# Substitutions in a nanobody against a YdhG-like protein

The target is a YdhG-like domain-containing protein from Micrococcales.

Target sequence: MSRMGEVDEYVAGLDEPARSAIAAVYRVARATIPDAVEGRGYGMPALRYRDAALLSVMQAKAHLGLYPFSPAVIAALADELAGFDTAKGTIRFTPQHPLPDDLVERLVSLRRDEIDASVGGRR

Starting nanobody, numbered sequentially along the chain: QWQLVESGGGLVQAGGSLRLSCTASGFTFDDMLVGWYRQTAGNEREWVAFIAWDGIELYADSVKGRFTISRDNAKNTVYLQMNSLKPEDTAVYYCATYELRDSTDVREKVYWGQGTPVTVSS

All structures and binding outcomes here are computed predictions, not measurements.

## Round 1

Against the target, the Asp54→Ser + Gly55→Asp + Arg101→Ile variant is predicted to perform worse than the starting design, which remains the parent. In CDR2, Asp55 gains contacts with target Ala60 and Lys61, but position 54 loses its hydrogen bond to target His63. Ile101, like the arginine, only grazes the surface, and other CDR3 residues release target Phe69 and Ser118. No single substitution can be blamed.

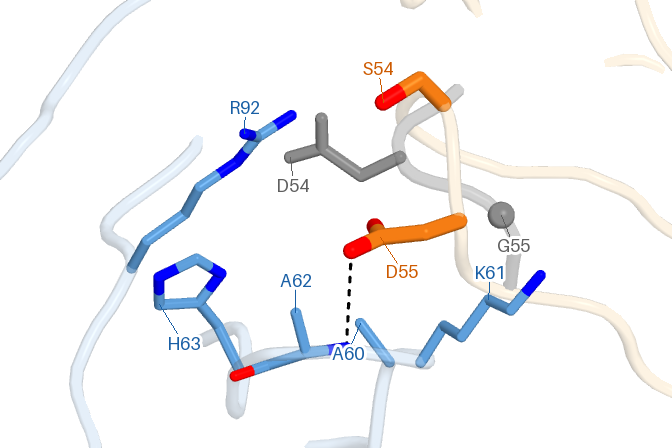
Gly55→Asp and Asp54→Ser near target Ala60, Lys61, His63 and Arg92, with old side chains gray, new ones orange and target residues blue. Only one of the repeated predictions is pictured each time, with dashes for its possible hydrogen bonds; the description keeps to bonds found in a majority of the models.

## Round 2

Leu100→Arg + Arg101→Pro on the binder: predicted binding is up versus the parent. Position 100 gives up its contacts with target Tyr42, Phe69 and Pro71, while Pro101 takes over the two aromatic rings. Proline may suit this nonpolar patch while stiffening CDR3. Binder Asp31 also gains a salt bridge to target Lys88. Both substitutions carry forward.

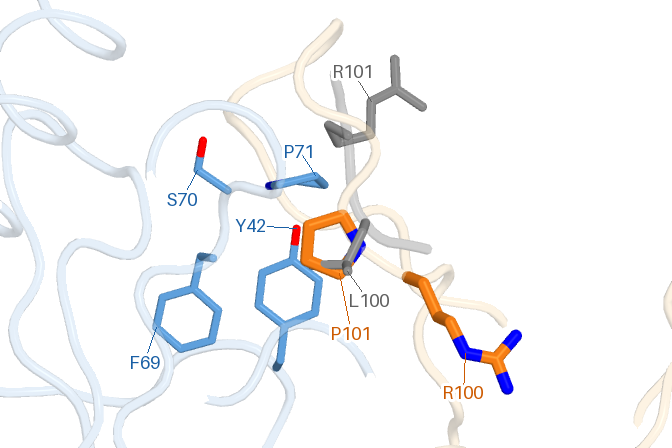
Leu100→Arg and Arg101→Pro beside target Tyr42, Phe69 and Pro71.

## Round 3

Asp54→Thr + Tyr98→Asp + Pro101→Glu is modelled as strongly affinity-reducing. The variant cannot be placed reliably on the target. It removes Asp54, which in the parent pairs with target Arg92, and replaces two rings lying against target Tyr42 with carboxylates, which are probably costly to bury. The parent stays.

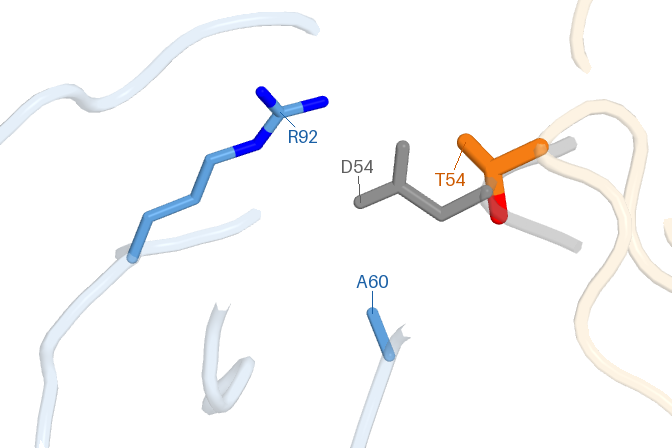
Asp54→Thr, overlaid on the parent's pose, near target Ala60 and Arg92.

## Round 4

The Glu99→Arg variant of the binder loses predicted affinity and is dropped. Either side chain at this CDR3 position only brushes target Tyr42, so direct contacts do not explain the result. The charge reversal may act through the loop, where Ser103 loses its hydrogen bond to the backbone of target Ala72.

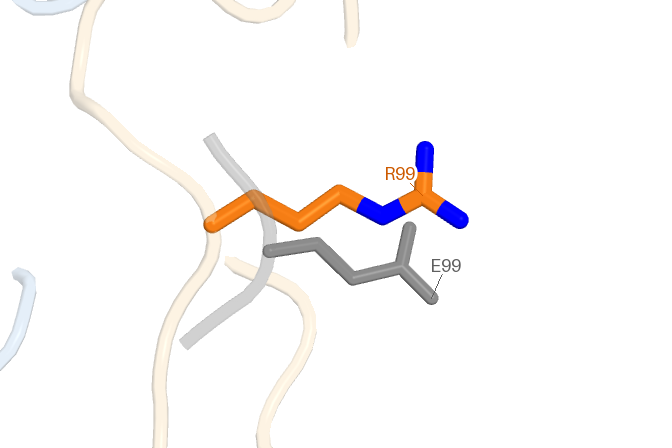
Glu99→Arg, with no target residue near enough to draw.

## Round 5

The Leu58→Arg + Val106→Ser variant is expected to be a worse binder than the parent, which is retained. In CDR2, Arg58 still meets target Tyr10 and Met58 but leaves Pro45. In CDR3, Val106 nestles against target Ala52, Glu114, Ile115 and Ser118, a patch that serine hardly reaches. Lost nonpolar packing at either site could be responsible.

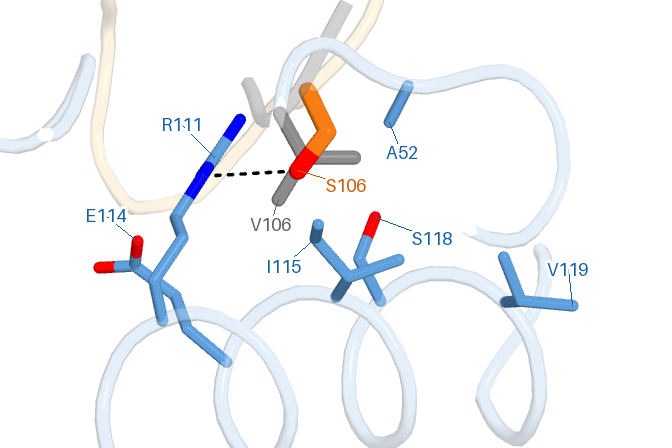
Val106→Ser among target Ala52, Arg111, Ile115 and Ser118.

## Round 6

Against the target, the Ile56→Val variant is predicted to perform on par with the parent. The shorter CDR2 side chain keeps target Ala60 but withdraws from Met58 and Gln59. Binder Asp54 also loses its salt bridge to target Arg92, suggesting that these lost contacts matter little. The parent is unchanged.

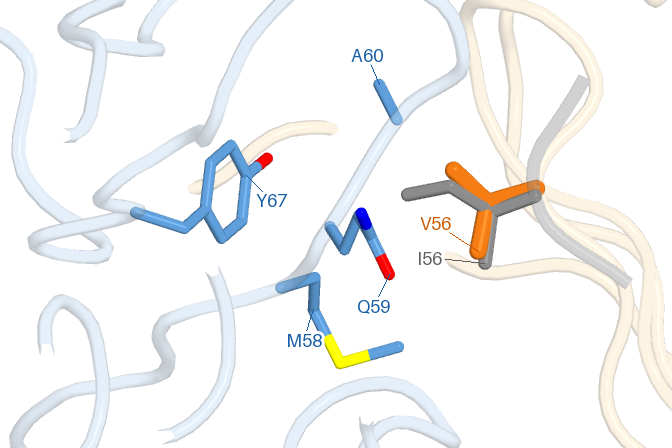
Ile56→Val beside target Met58, Gln59, Ala60 and Tyr67.

## Round 7

Glu108→Tyr on the binder: computed binding is sharply down versus the parent. This CDR3 glutamate rests against target Tyr42 and forms a salt bridge with target Arg48. Tyrosine cannot supply that charge, which may be why no dependable binding arrangement emerges. The variant is discarded.

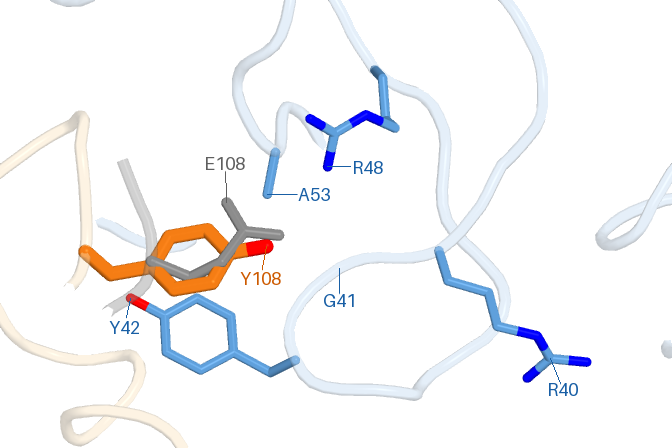
Glu108→Tyr near target Gly41, Tyr42 and Arg48.

## Round 8

Val106→Trp is modelled as affinity-reducing and is not kept. Tryptophan retains packing with target Ala52 and Ser118 and adds hydrogen bonds, but loses valine's contacts with target Arg111, Glu114 and Ile115. This helical face seems to suit a compact nonpolar group better than a broad ring.

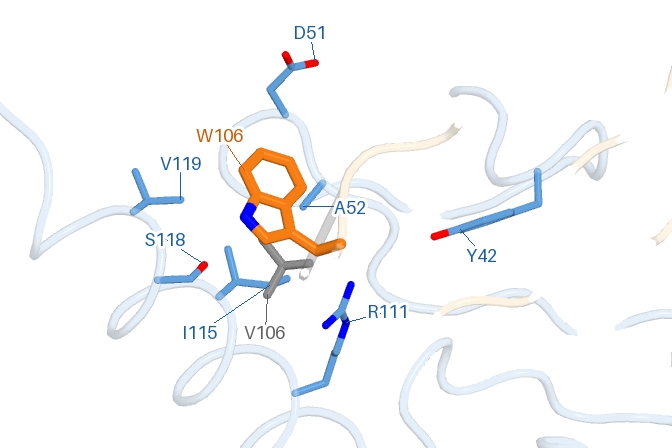
Val106→Trp among target Tyr42, Ala52, Ile115 and Ser118.

## Round 9

The Phe50→Tyr variant of the binder keeps about the same predicted affinity. The CDR2 ring still lies against target Met44 and gains a hydrogen bond to the backbone of target Gly43. Losses elsewhere, including the bond from binder Val106 to target Arg111, may offset this. The parent keeps Phe50.

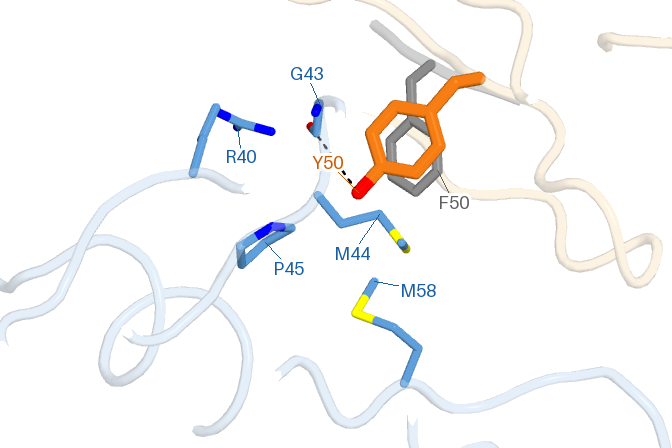
Phe50→Tyr beside target Gly43, Met44 and Met58.

## Round 10

The Tyr98→Ile variant is expected to be a far worse binder than the parent and is set aside. This CDR3 tyrosine covers target Tyr42 and Gly43, whereas isoleucine reaches only Tyr42. The binder shifts, and its Pro101 comes away from that ring. A flat aromatic side chain probably helps seat CDR3 against this target loop.

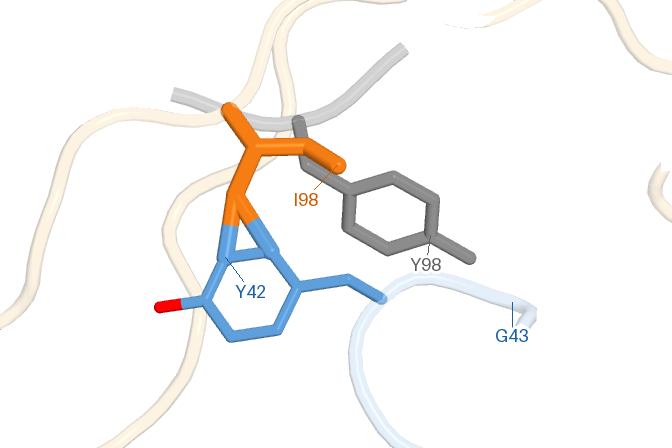
Tyr98→Ile facing target Tyr42 and Gly43.

## Round 11

Against the target, the Tyr98→Val variant is predicted to perform worse than the parent, which stays. Valine also keeps target Tyr42 and loses Gly43, supporting the value of a ring here. Binder Pro101 retains its packing this time, which may explain the smaller penalty than with isoleucine.

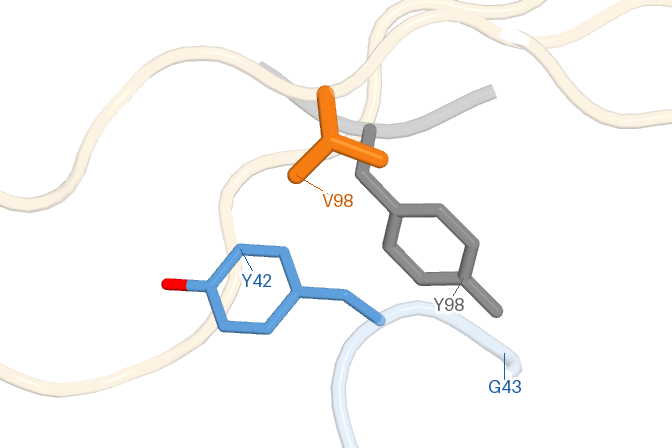
Tyr98→Val facing target Tyr42 and Gly43.

## Round 12

Asp54→Glu + Tyr98→Ile + Glu108→Gln on the binder: predicted binding is far below the parent's. The modelled complex is too uncertain to assign contacts. Ile98 is already unfavorable alone, and neutral Gln108 cannot form the salt bridge to target Arg48. The effect of lengthening Asp54 cannot be separated from these. None is kept.

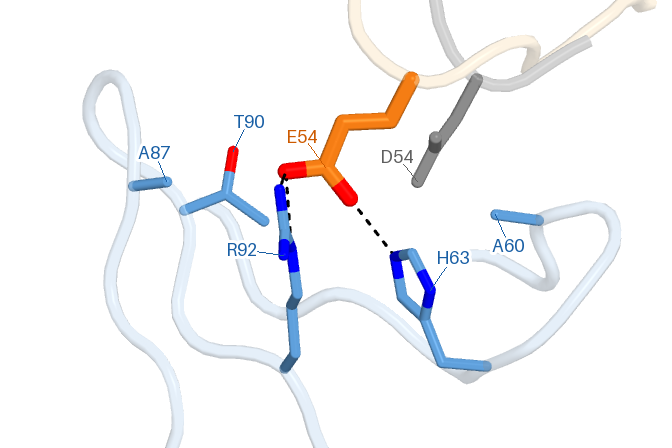
Asp54→Glu near target His63, Thr90 and Arg92.

## Round 13

Ile56→Val + Tyr98→Trp + Ser103→Gly is modelled as affinity-enhancing, and the variant becomes the parent. Trp98 covers target Tyr42 and Gly43 with a larger ring, while Val56 touches target Met58 and Ala60. Gly103 trades serine's hydrogen bond to target Ala72 for a backbone bond to target Arg111, and binder Thr104 bonds to target Ser118. Since Val56 alone is neutral, the gain plausibly comes from Trp98, Gly103 or the combination.

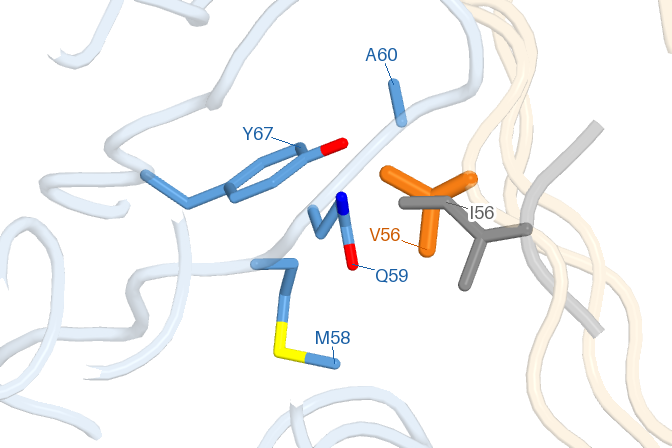
Ile56→Val with target Met58, Gln59, Ala60 and Tyr67.

## Round 14

The Glu108→Val variant of the binder loses much of its predicted affinity and is dropped. In the parent, glutamate both pairs with target Arg48 and hydrogen-bonds to the backbone of target Tyr42. Valine's side chain can do neither, and no convincing complex results. Together with the tyrosine variant, this points to a need for the carboxylate.

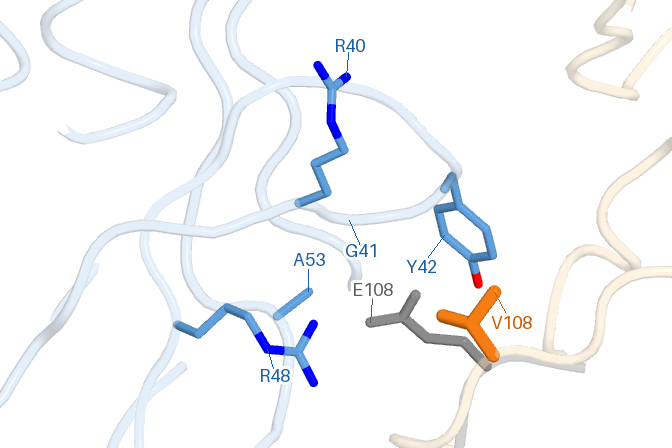
Glu108→Val near target Gly41, Tyr42 and Arg48.

## Round 15

The Asp54→Asn variant is expected to be a far worse binder than the parent, so Asp54 stays. The hydrogen bond to target Tyr67 survives, leaving the penalty unexplained locally. However, binder Trp53 and Glu57 lose their contacts with target Lys88 and Lys61, respectively. The negative charge may help position CDR2 in this basic neighborhood.

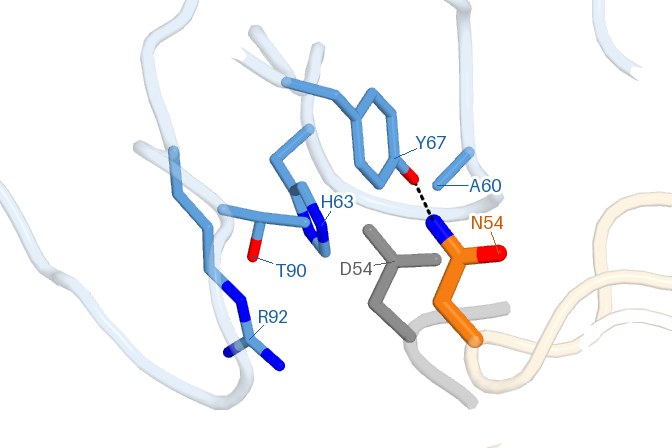
Asp54→Asn near target His63, Tyr67 and Arg92.

## Round 16

Against the target, the Gly103→Tyr variant is predicted to perform worse than the parent. Tyrosine merely skims target Glu114, and glycine's backbone bond to target Arg111 disappears, as do hydrogen bonds from binder Thr104 and Glu108. Glycine, which is retained, may allow a loop shape that a bulky residue disfavors.

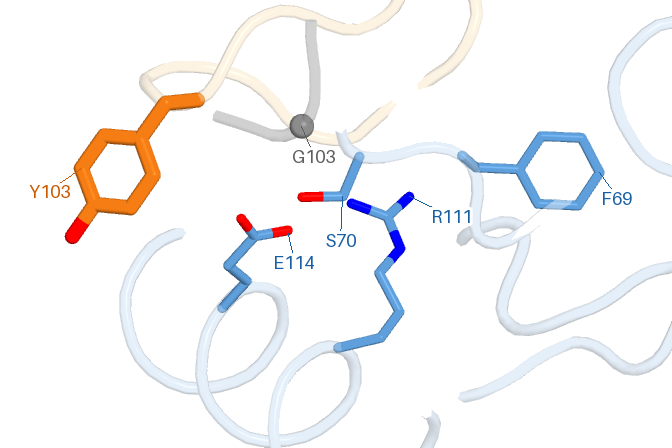
Gly103→Tyr near target Phe69, Arg111 and Glu114.

## Round 17

Leu33→Ala on the binder: computed binding is up versus the parent, and the substitution carries forward. This CDR1 position gives up most of its contact with target Tyr42, while binder Trp53 gains packing with target Tyr42, Met44 and Phe69. The smaller residue apparently makes room for the tryptophan, outweighing lost contacts with target Lys61, Lys88 and Ser118.

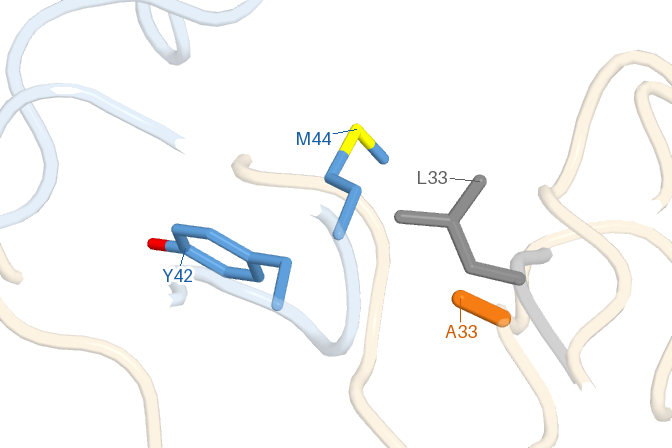
Leu33→Ala beside target Tyr42 and Met44.

## Round 18

Phe50→His + Trp98→Ala is modelled as affinity-reducing, and the parent stands. His50 preserves packing with target Gly43 and Met44 and adds a hydrogen bond to the Gly43 backbone. Ala98 keeps target Tyr42 but loses Gly43. That echoes Ile98 and Val98, making the missing ring the likelier cause, although it is not isolated here.

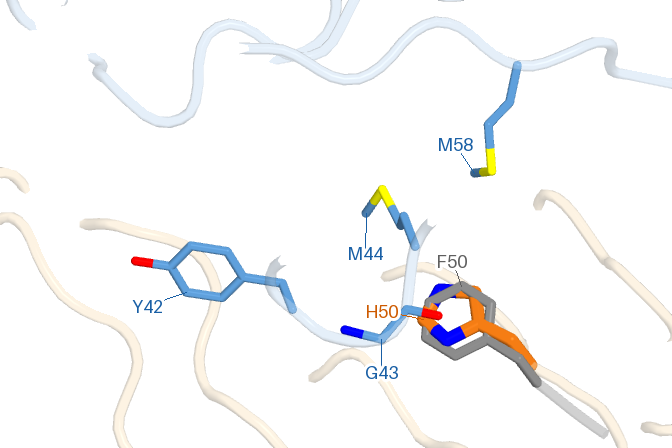
Phe50→His beside target Tyr42, Gly43, Met44 and Met58.

## The best design and what the target favors

The best design comes from round 17 and is predicted to bind far better than the start, with a confidently modelled interface. It carries Leu33→Ala + Ile56→Val + Tyr98→Trp + Leu100→Arg + Arg101→Pro + Ser103→Gly.

Final sequence: QWQLVESGGGLVQAGGSLRLSCTASGFTFDDMAVGWYRQTAGNEREWVAFIAWDGVELYADSVKGRFTISRDNAKNTVYLQMNSLKPEDTAVYYCATWERPDGTDVREKVYWGQGTPVTVSS

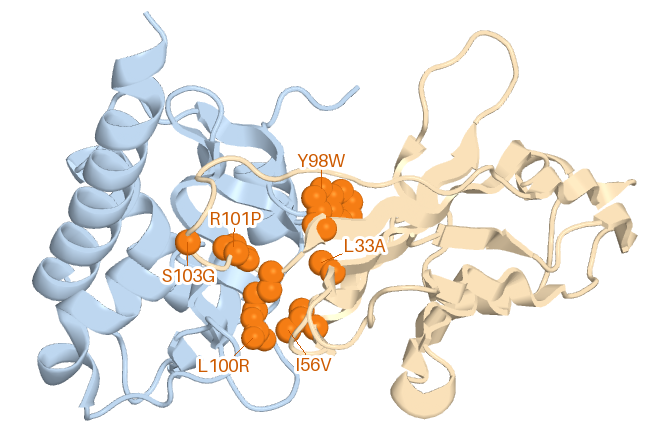
The whole final complex, with the target pale blue, the binder pale orange and side chains that differ from the start as orange spheres.

The predictions favor a binder built around the target's Tyr42–Gly43 loop. An aromatic residue at binder position 98 covers both residues, Pro101 and Trp53 meet target Tyr42 and Phe69, and a small residue at 33 appears to give Trp53 room. Two binder acids are strongly favored: Glu108, paired with target Arg48, and Asp54, near target Tyr67.

Around this core, the predictions favor compact, nonpolar Val106 against the target helix bearing Ile115, glycine over tyrosine at 103, and glutamate over arginine at 99. Binder Leu58 packs with target Tyr10, Pro45 and Met58, although its contribution is not tested alone. Position 50 accepts Phe or Tyr, and 56 accepts Ile or Val. The main changes to avoid, according to the predictions, are neutralizing either acid, putting an aliphatic residue at 98, and adding a bulky ring at 103 or 106.